Pairing a minibinder with the edge of a thioesterase sheet

An exposed β-strand poses a particular chemical problem. Its backbone amides and carbonyls can already hydrogen-bond to water, so a binder has to replace that water with well-aligned partners while fitting the mixture of oily and charged side chains nearby. Here the strand belongs to a thioesterase family protein from Cellvibrionales, and its partner is a 63-residue minibinder. All structures and binding effects below are computed predictions, not measurements.

Target sequence, possibly a single domain of the protein: MYSCTIRPRFNETDALGHISNTVLPSWFESARAPLFEDIIPSWTIANWPIILAHFEVDFLQQIFLGADVTITTQIQKVGNASFTVYHEAFQSNKKVAAGNAVLVFFDFKTQKTTAIPDDIRAILESNLG

Starting binder sequence: SARIADLNKGMYMVRSPEGPQRASGYPNFSLVEDPDVLIDEVYNPDDYRITRLSKNVFLIEER

Predicted complex (target, then binder):
Amino acid sequence: MYSCTIRPRFNETDALGHISNTVLPSWFESARAPLFEDIIPSWTIANWPIILAHFEVDFLQQIFLGADVTITTQIQKVGNASFTVYHEAFQSNKKVAAGNAVLVFFDFKTQKTTAIPDDIRAILESNLG
Amino acid sequence: SARIADLNKGMYMVRSPEGPQRASGYPNFSLVEDPDVLIDEVYNPDDYRITRLSKNVFLIEER
């Protein structure tokens, strides 16, 4: 399980003083960085082999300025060419959001999905939640 | 249940009076020449009936 802490910023608030729902996909994207450092530690932009195909975020509670948000990341599913990550966001010991993302190994030159390499598969499977 | 997967949109809000508000999206299908190569990775055909309505729009139904 991976974890990170986000400090909400004033420019992320809506007119009612709550954190806008539209920032959560970006917060979850940031939360995936430690996972990508584990599975692709030597990545370059030219060699980046993964595409984000789909995401969902459920907004469970209002999120407020003035307290940190902790985001957890775990692997929910490992397929042949894709894997699904699951995120939970907590503020003040309450689950405020949850979501998932489908990430696909893809060869942009051939325009085909590729099987998850065996060493990366082992890391993903060791992190199944 | 059923949903429309519109790959021309990167993100859209799904509103339900009985459930949580949800954001959903298909942010990178523009990077592929044929969306069929990715749609089966997102929606397993064993669990979903997938009907292509146009080049970039699909009807997704739970089996």

The binder's third strand pairs with the target strand around Phe55 and Val57, while its helices reach toward target residues Ile51, Ala53, Val104 and Phe108. Each mutant makes one change to the incumbent, the best design so far, and is compared with it.

1. Q: Binder Ser24, in the pairing strand, hydrogen-bonds to target His54 and the backbone of Phe55. What does S24V do? A: The mutant is predicted to bind better and becomes the incumbent. Val24 rests against target Glu56, and the backbone of binder Gly25 picks up a hydrogen bond to His54. Valine's β-branched side chain suits strands, so it may steady the pairing.

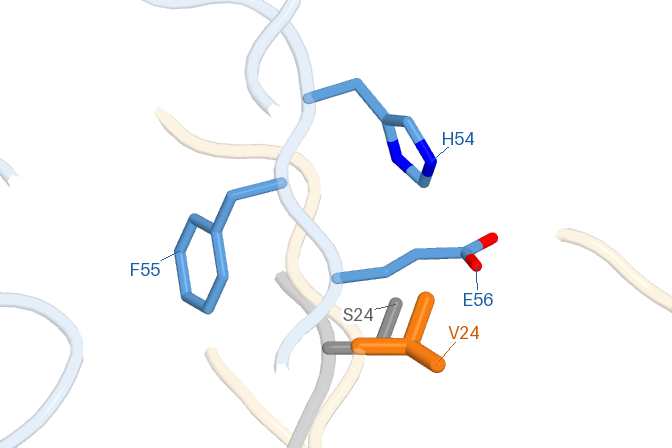
S24V with target His54, Phe55 and Glu56, showing the old side chain in gray, the new one in orange and target residues in blue. Dashes in these pictures mark polar contacts in a single prediction; the text counts only contacts that most of the models share.

2. Q: Met13, in the binder's second strand, lies against target Phe59. How does M13A fare? A: Predicted binding is about the same, and the incumbent stays. Alanine makes no lasting contact with the target, which suggests that the methionine's contact contributes little.

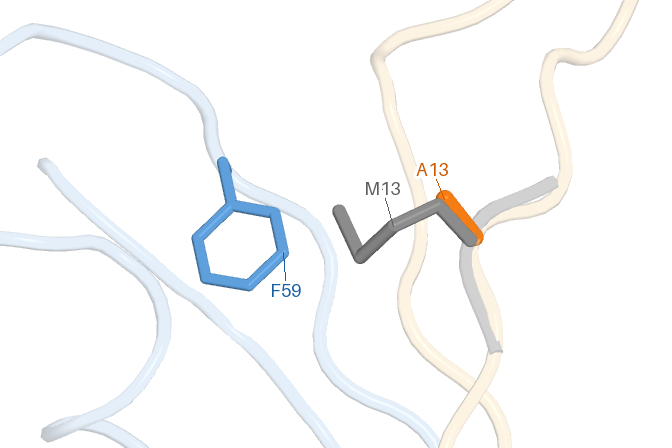
M13A beside target Phe59.

3. Q: Leu31, in the binder's first helix, contacts target Ile51 and Phe106, and its backbone hydrogen-bonds to Gln111. What follows from L31G? A: The calculation disfavors it, so leucine stays. Gly31 only grazes Gln111, although binder Glu41 gains a hydrogen bond to the backbone of target Ala81. Removing the side chain probably uncovers a hydrophobic patch, and glycine may also loosen the helix.

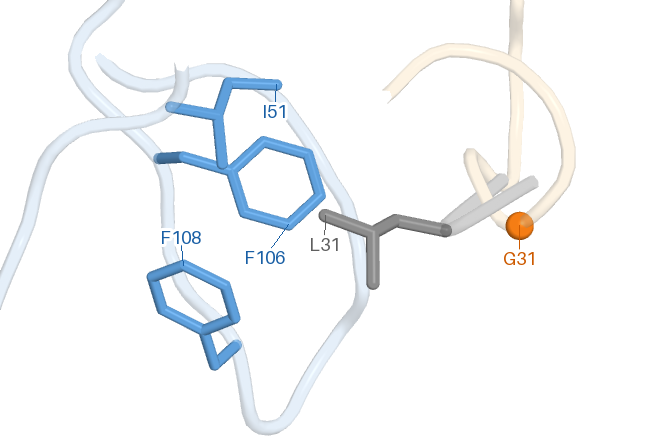
L31G with target Ile51, Phe106 and Phe108.

4. Q: Binder Tyr43 sits in a loop and just brushes target His54. What happens with Y43L? A: It is predicted to bind far worse and is dropped. The mutant cannot be placed reliably on the target, so there are no new contacts to interpret. The faint original contact does not explain so large an effect; perhaps tyrosine supports the binder's own fold.

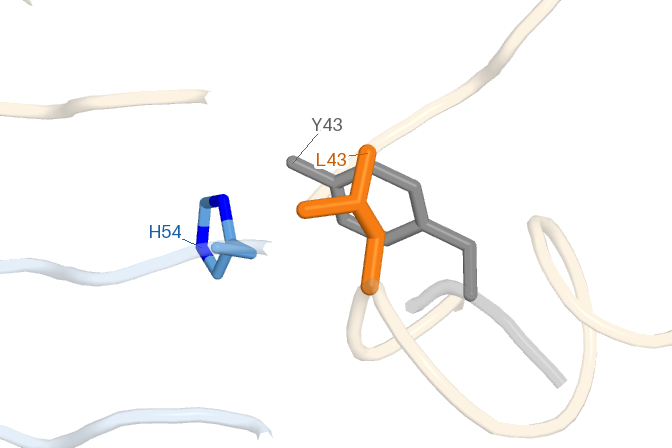
Y43L near target His54.

5. Q: Asn28, in the binder's first helix, touches target Ile51 and hydrogen-bonds to the backbone of Leu52. How does N28G compare? A: This mutant outperforms the incumbent in silico and replaces it. Gly28 bonds to Leu52 backbone to backbone, and binder Val37 now meets target Phe106. Having no side chain probably lets the two main chains approach more closely.

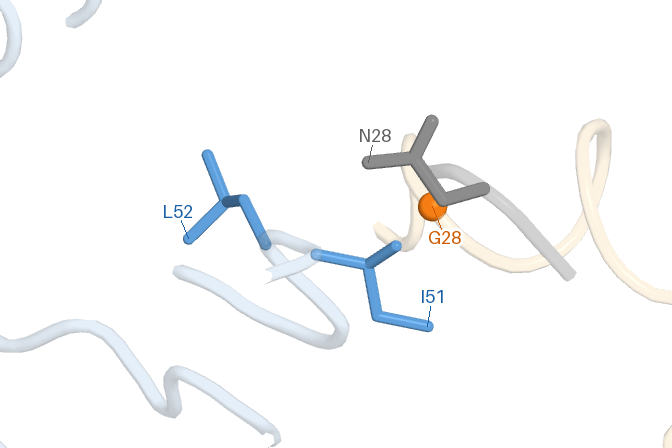
N28G with target Ile51 and Leu52.

6. Q: Binder Tyr43 still makes only glancing contact with target His54. What does Y43Q do? A: It is a far poorer predicted binder, and tyrosine is retained. Gln43 has no steady partner on the target. Binder Tyr48 now reaches target Glu56, but binder Arg3 and Val24 lose their contacts with that residue, and binder Gly25 loses its bond to His54. With both leucine and glutamine disfavored, the aromatic ring may be organizing the binding surface indirectly.

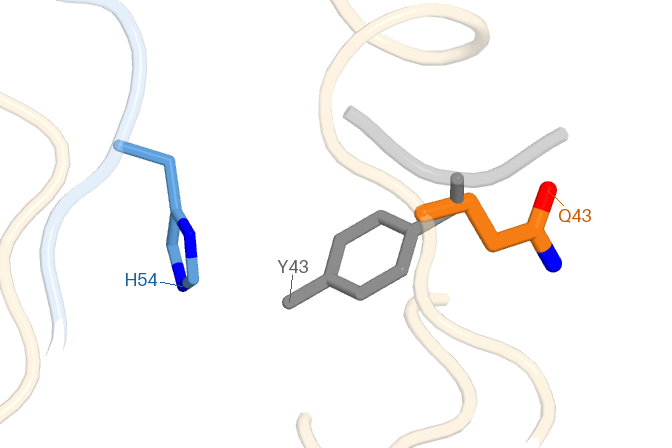
Y43Q near target His54.

7. Q: Binder Gln21, in a loop, hydrogen-bonds to target Asn21 and both touches and pairs backbones with target Phe59. What is the effect of Q21T? A: The calculation has no clear preference, so glutamine stays. Threonine keeps the Phe59 interactions but loses the Asn21 bond, while binder Met11 contacts target Thr22. The lost bond appears dispensable, perhaps because water can replace it.

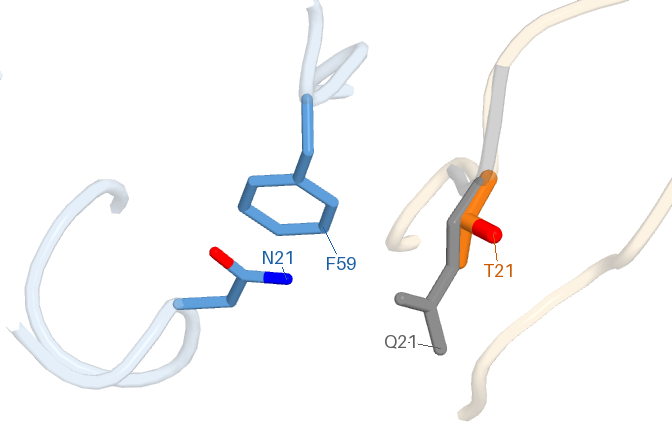
Q21T with target Asn21 and Phe59.

8. Q: Binder Glu33, another loop residue, lies against target Gln111 and hydrogen-bonds to it through its own backbone. Does the shorter side chain of E33D matter? A: The mutant is level with the incumbent in silico and is not kept. Aspartate preserves those interactions, and binder Met11 again meets target Thr22. A backbone bond plausibly depends little on side-chain length.

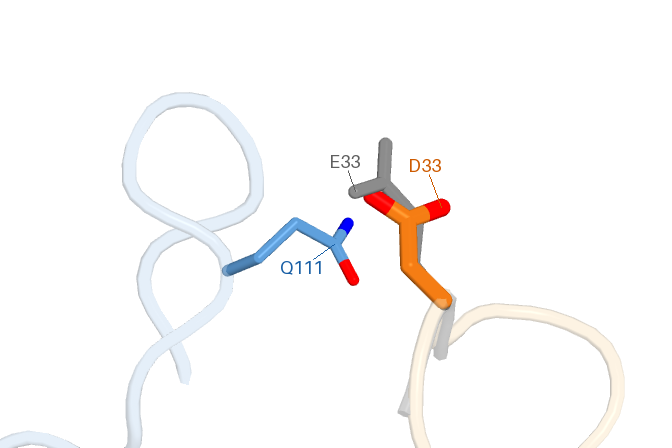
E33D beside target Gln111.

9. Q: Binder Tyr26, in the loop after the pairing strand, leans on target His54. How does Y26L fare? A: It is strongly disfavored by the calculation and set aside. Leucine still touches His54, but binder Gly25 loses its bond to that histidine, and binder Leu38 loses contact with target Ala53. The flat ring may maintain a local geometry that a branched aliphatic side chain cannot.

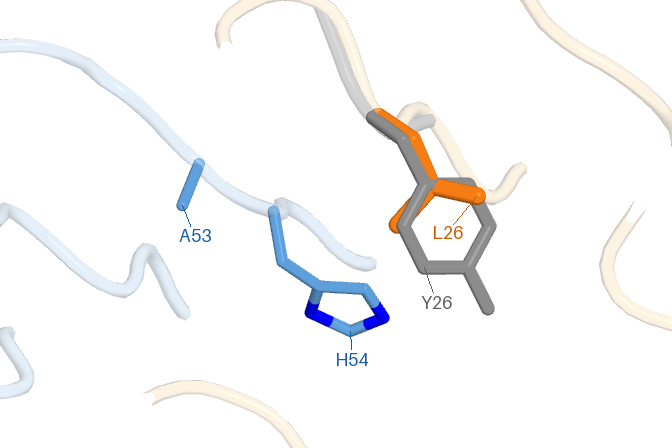
Y26L with target Ala53 and His54.

10. Q: E33Q removes the charge from binder Glu33, next to target Gln111. What is the result? A: Predicted binding hardly moves, and the incumbent stands. Glutamine makes the same contact and backbone bond, so the negative charge seems unnecessary.

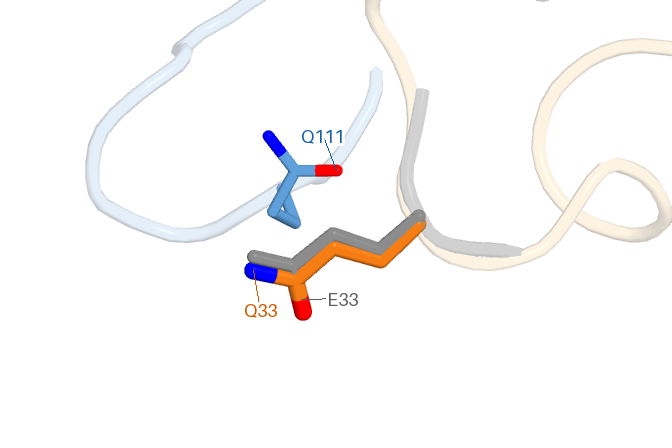
E33Q beside target Gln111.

11. Q: Arg3, in the binder's first strand, forms a salt bridge with target Glu56. What does R3L do? A: The mutant is predicted to bind about as well, and arginine stays. Leu3 has no persistent target contact, binder Val24 leaves Glu56, and binder Met11 touches target Thr22. Surface salt bridges often barely repay the cost of shedding water, which may be the case here.

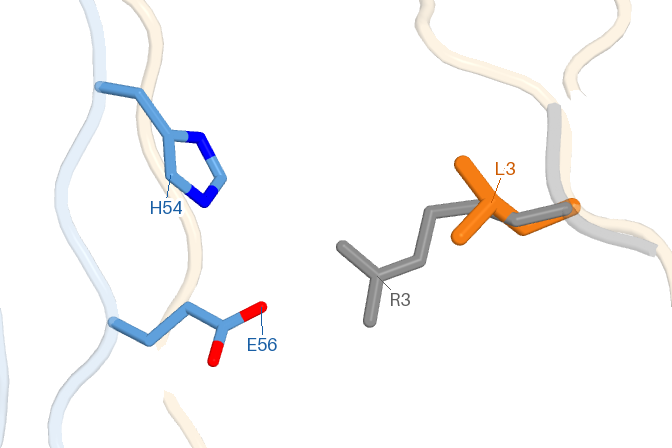
R3L with target His54 and Glu56.

12. Q: Val37, in the binder's second helix, sits against target Phe106. What comes of V37F? A: It underperforms in silico and is discarded. Phenylalanine gives up the Phe106 contact and only skims target Gln111 and Thr113, while binder Met11 meets target Thr22. The bulky, rigid ring may be hard to accommodate here.

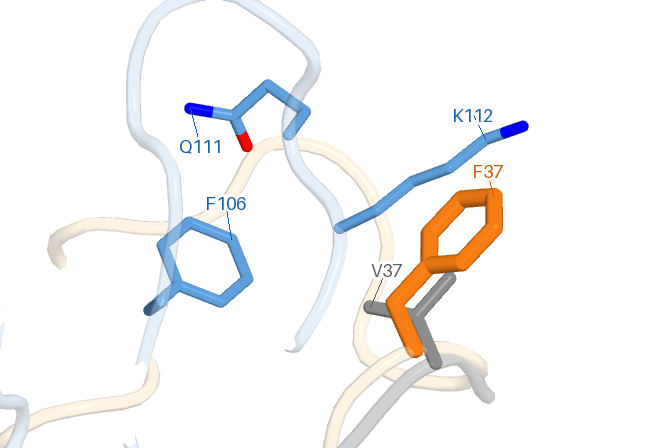
V37F with target Phe106, Gln111 and Lys112.

13. Q: V37M puts a flexible side chain at the same binder position, beside target Phe106. How does it compare? A: The calculation rates it about equal, so valine stays. Methionine also leaves Phe106, lightly touching target Gln111, Lys112 and Thr113. Losing that contact is therefore unlikely to explain phenylalanine's penalty alone, and shape is the more plausible cause.

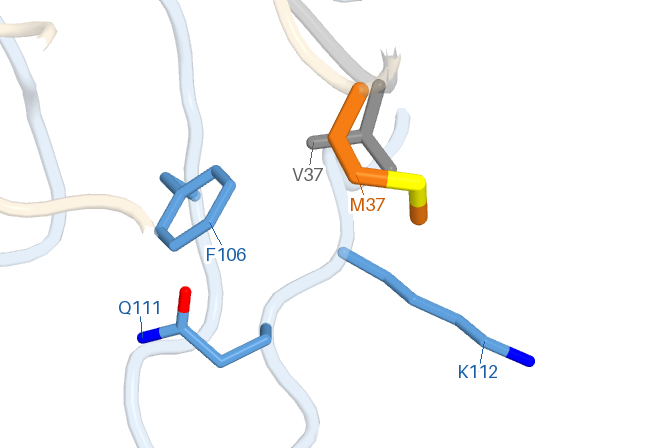
V37M with target Phe106, Gln111 and Lys112.

14. Q: Binder Ala23, in the pairing strand, bonds backbone to backbone with target Val57 and touches Phe59. What happens with A23L? A: The mutant is predicted to bind more tightly and becomes the incumbent. Leucine keeps the backbone bond and reaches target Pro25, Phe55 and Phe59, while binder Met11 settles against target Thr22 and Pro25. Binder Gln21 loses its bond to target Asn21 and its packing against Phe59, and binder Val24 parts from target Glu56. Filling this hydrophobic hollow probably outweighs those losses.

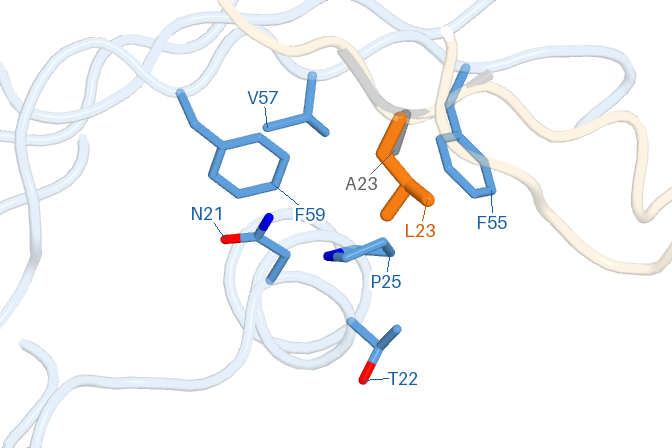
A23L with target Asn21, Thr22, Pro25, Phe55, Val57 and Phe59.

15. Q: E33K reverses the charge of binder Glu33, which still contacts target Gln111. Does that matter? A: Predicted binding is essentially unchanged, and glutamate stays. Lysine keeps the contact and backbone bond, as aspartate and glutamine do, suggesting that this neutral partner is indifferent to charge.

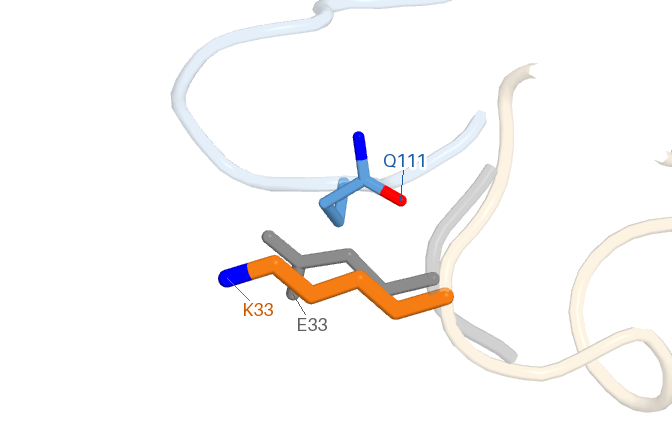
E33K beside target Gln111.

16. Q: Binder Asn44, in a loop, is just within reach of target Lys77. What does N44D do? A: It ties with the incumbent in silico and is not carried forward. Aspartate forms a salt bridge with Lys77, but the attraction may be offset by desolvating the charges and restraining a flexible lysine.

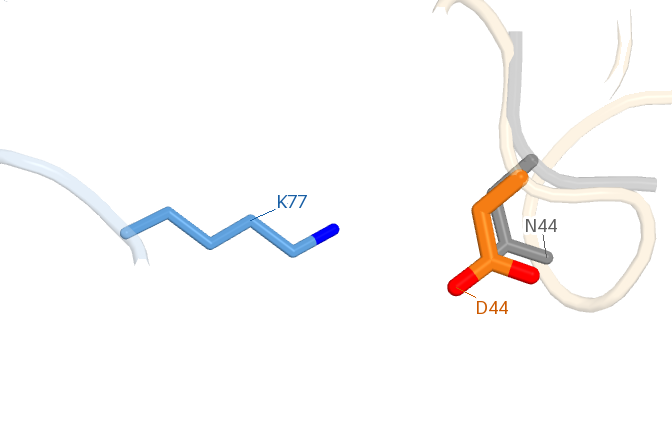
N44D beside target Lys77.

17. Q: Binder Gly25, in the pairing strand, uses its backbone to hydrogen-bond to target His54 and Phe55. How does G25F fare? A: The calculation neither favors nor disfavors it, so glycine remains. Phenylalanine preserves the bonds and adds contact with Phe55, while binder Met11 loses touch with target Thr22. There seems to be room for a ring, though the contacts do not establish why it brings no gain.

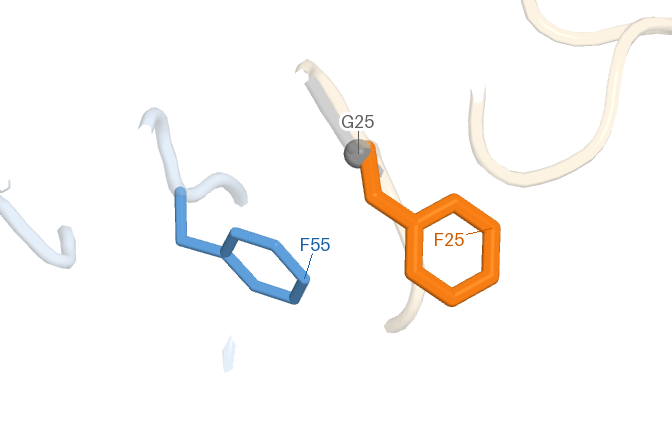
G25F beside target Phe55.

18. Q: Binder Val37 still rests on target Phe106. What is the effect of V37L? A: It is a comparable predicted binder, and the incumbent holds. Leucine contacts target Gln111 instead. Like methionine, it may adapt to this space more readily than an aromatic ring does.

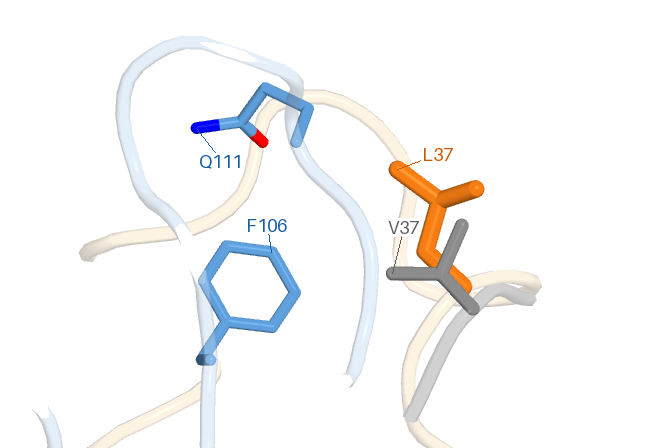
V37L with target Phe106 and Gln111.

The best design overall is the mutant from trial 14, which combines S24V, N28G and A23L. It is predicted to bind far better than the starting design, and its interface is modeled with confidence.

Final binder sequence: SARIADLNKGMYMVRSPEGPQRLVGYPGFSLVEDPDVLIDEVYNPDDYRITRLSKNVFLIEER

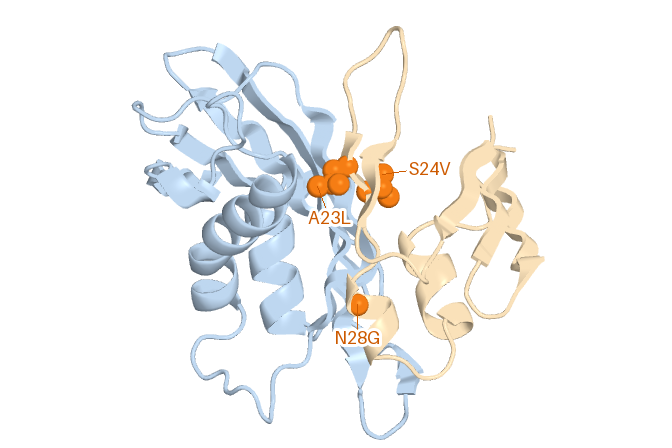
The final complex, with the target in pale blue, the binder in pale orange and side chains that differ from the start as orange spheres.

What does this target want from a binder? The predictions favor a run of backbone pairing, with binder Gln21, Leu23, Gly25 and Gly28 bonded to target Phe59, Val57, Phe55 and Leu52, respectively. Along that run, they favor a strand-forming valine at binder position 24, glycine at 28 for a close approach, and leucine at 23 to fill the space among target Pro25, Phe55 and Phe59. They also favor keeping a hydrophobic side chain at binder position 31, where leucine covers target Ile51 and Phe108 in the final model, and tyrosines at binder positions 26 and 43, even though the latter scarcely touches the target.

By the same calculations, the changes to avoid are replacing either tyrosine with a nonaromatic residue, stripping position 31 to glycine, and putting phenylalanine at 37, where valine, leucine and methionine serve about equally. Altering the charge at binder positions 3, 33 or 44 makes little predicted difference, so shape and backbone fit appear to matter more here than added salt bridges.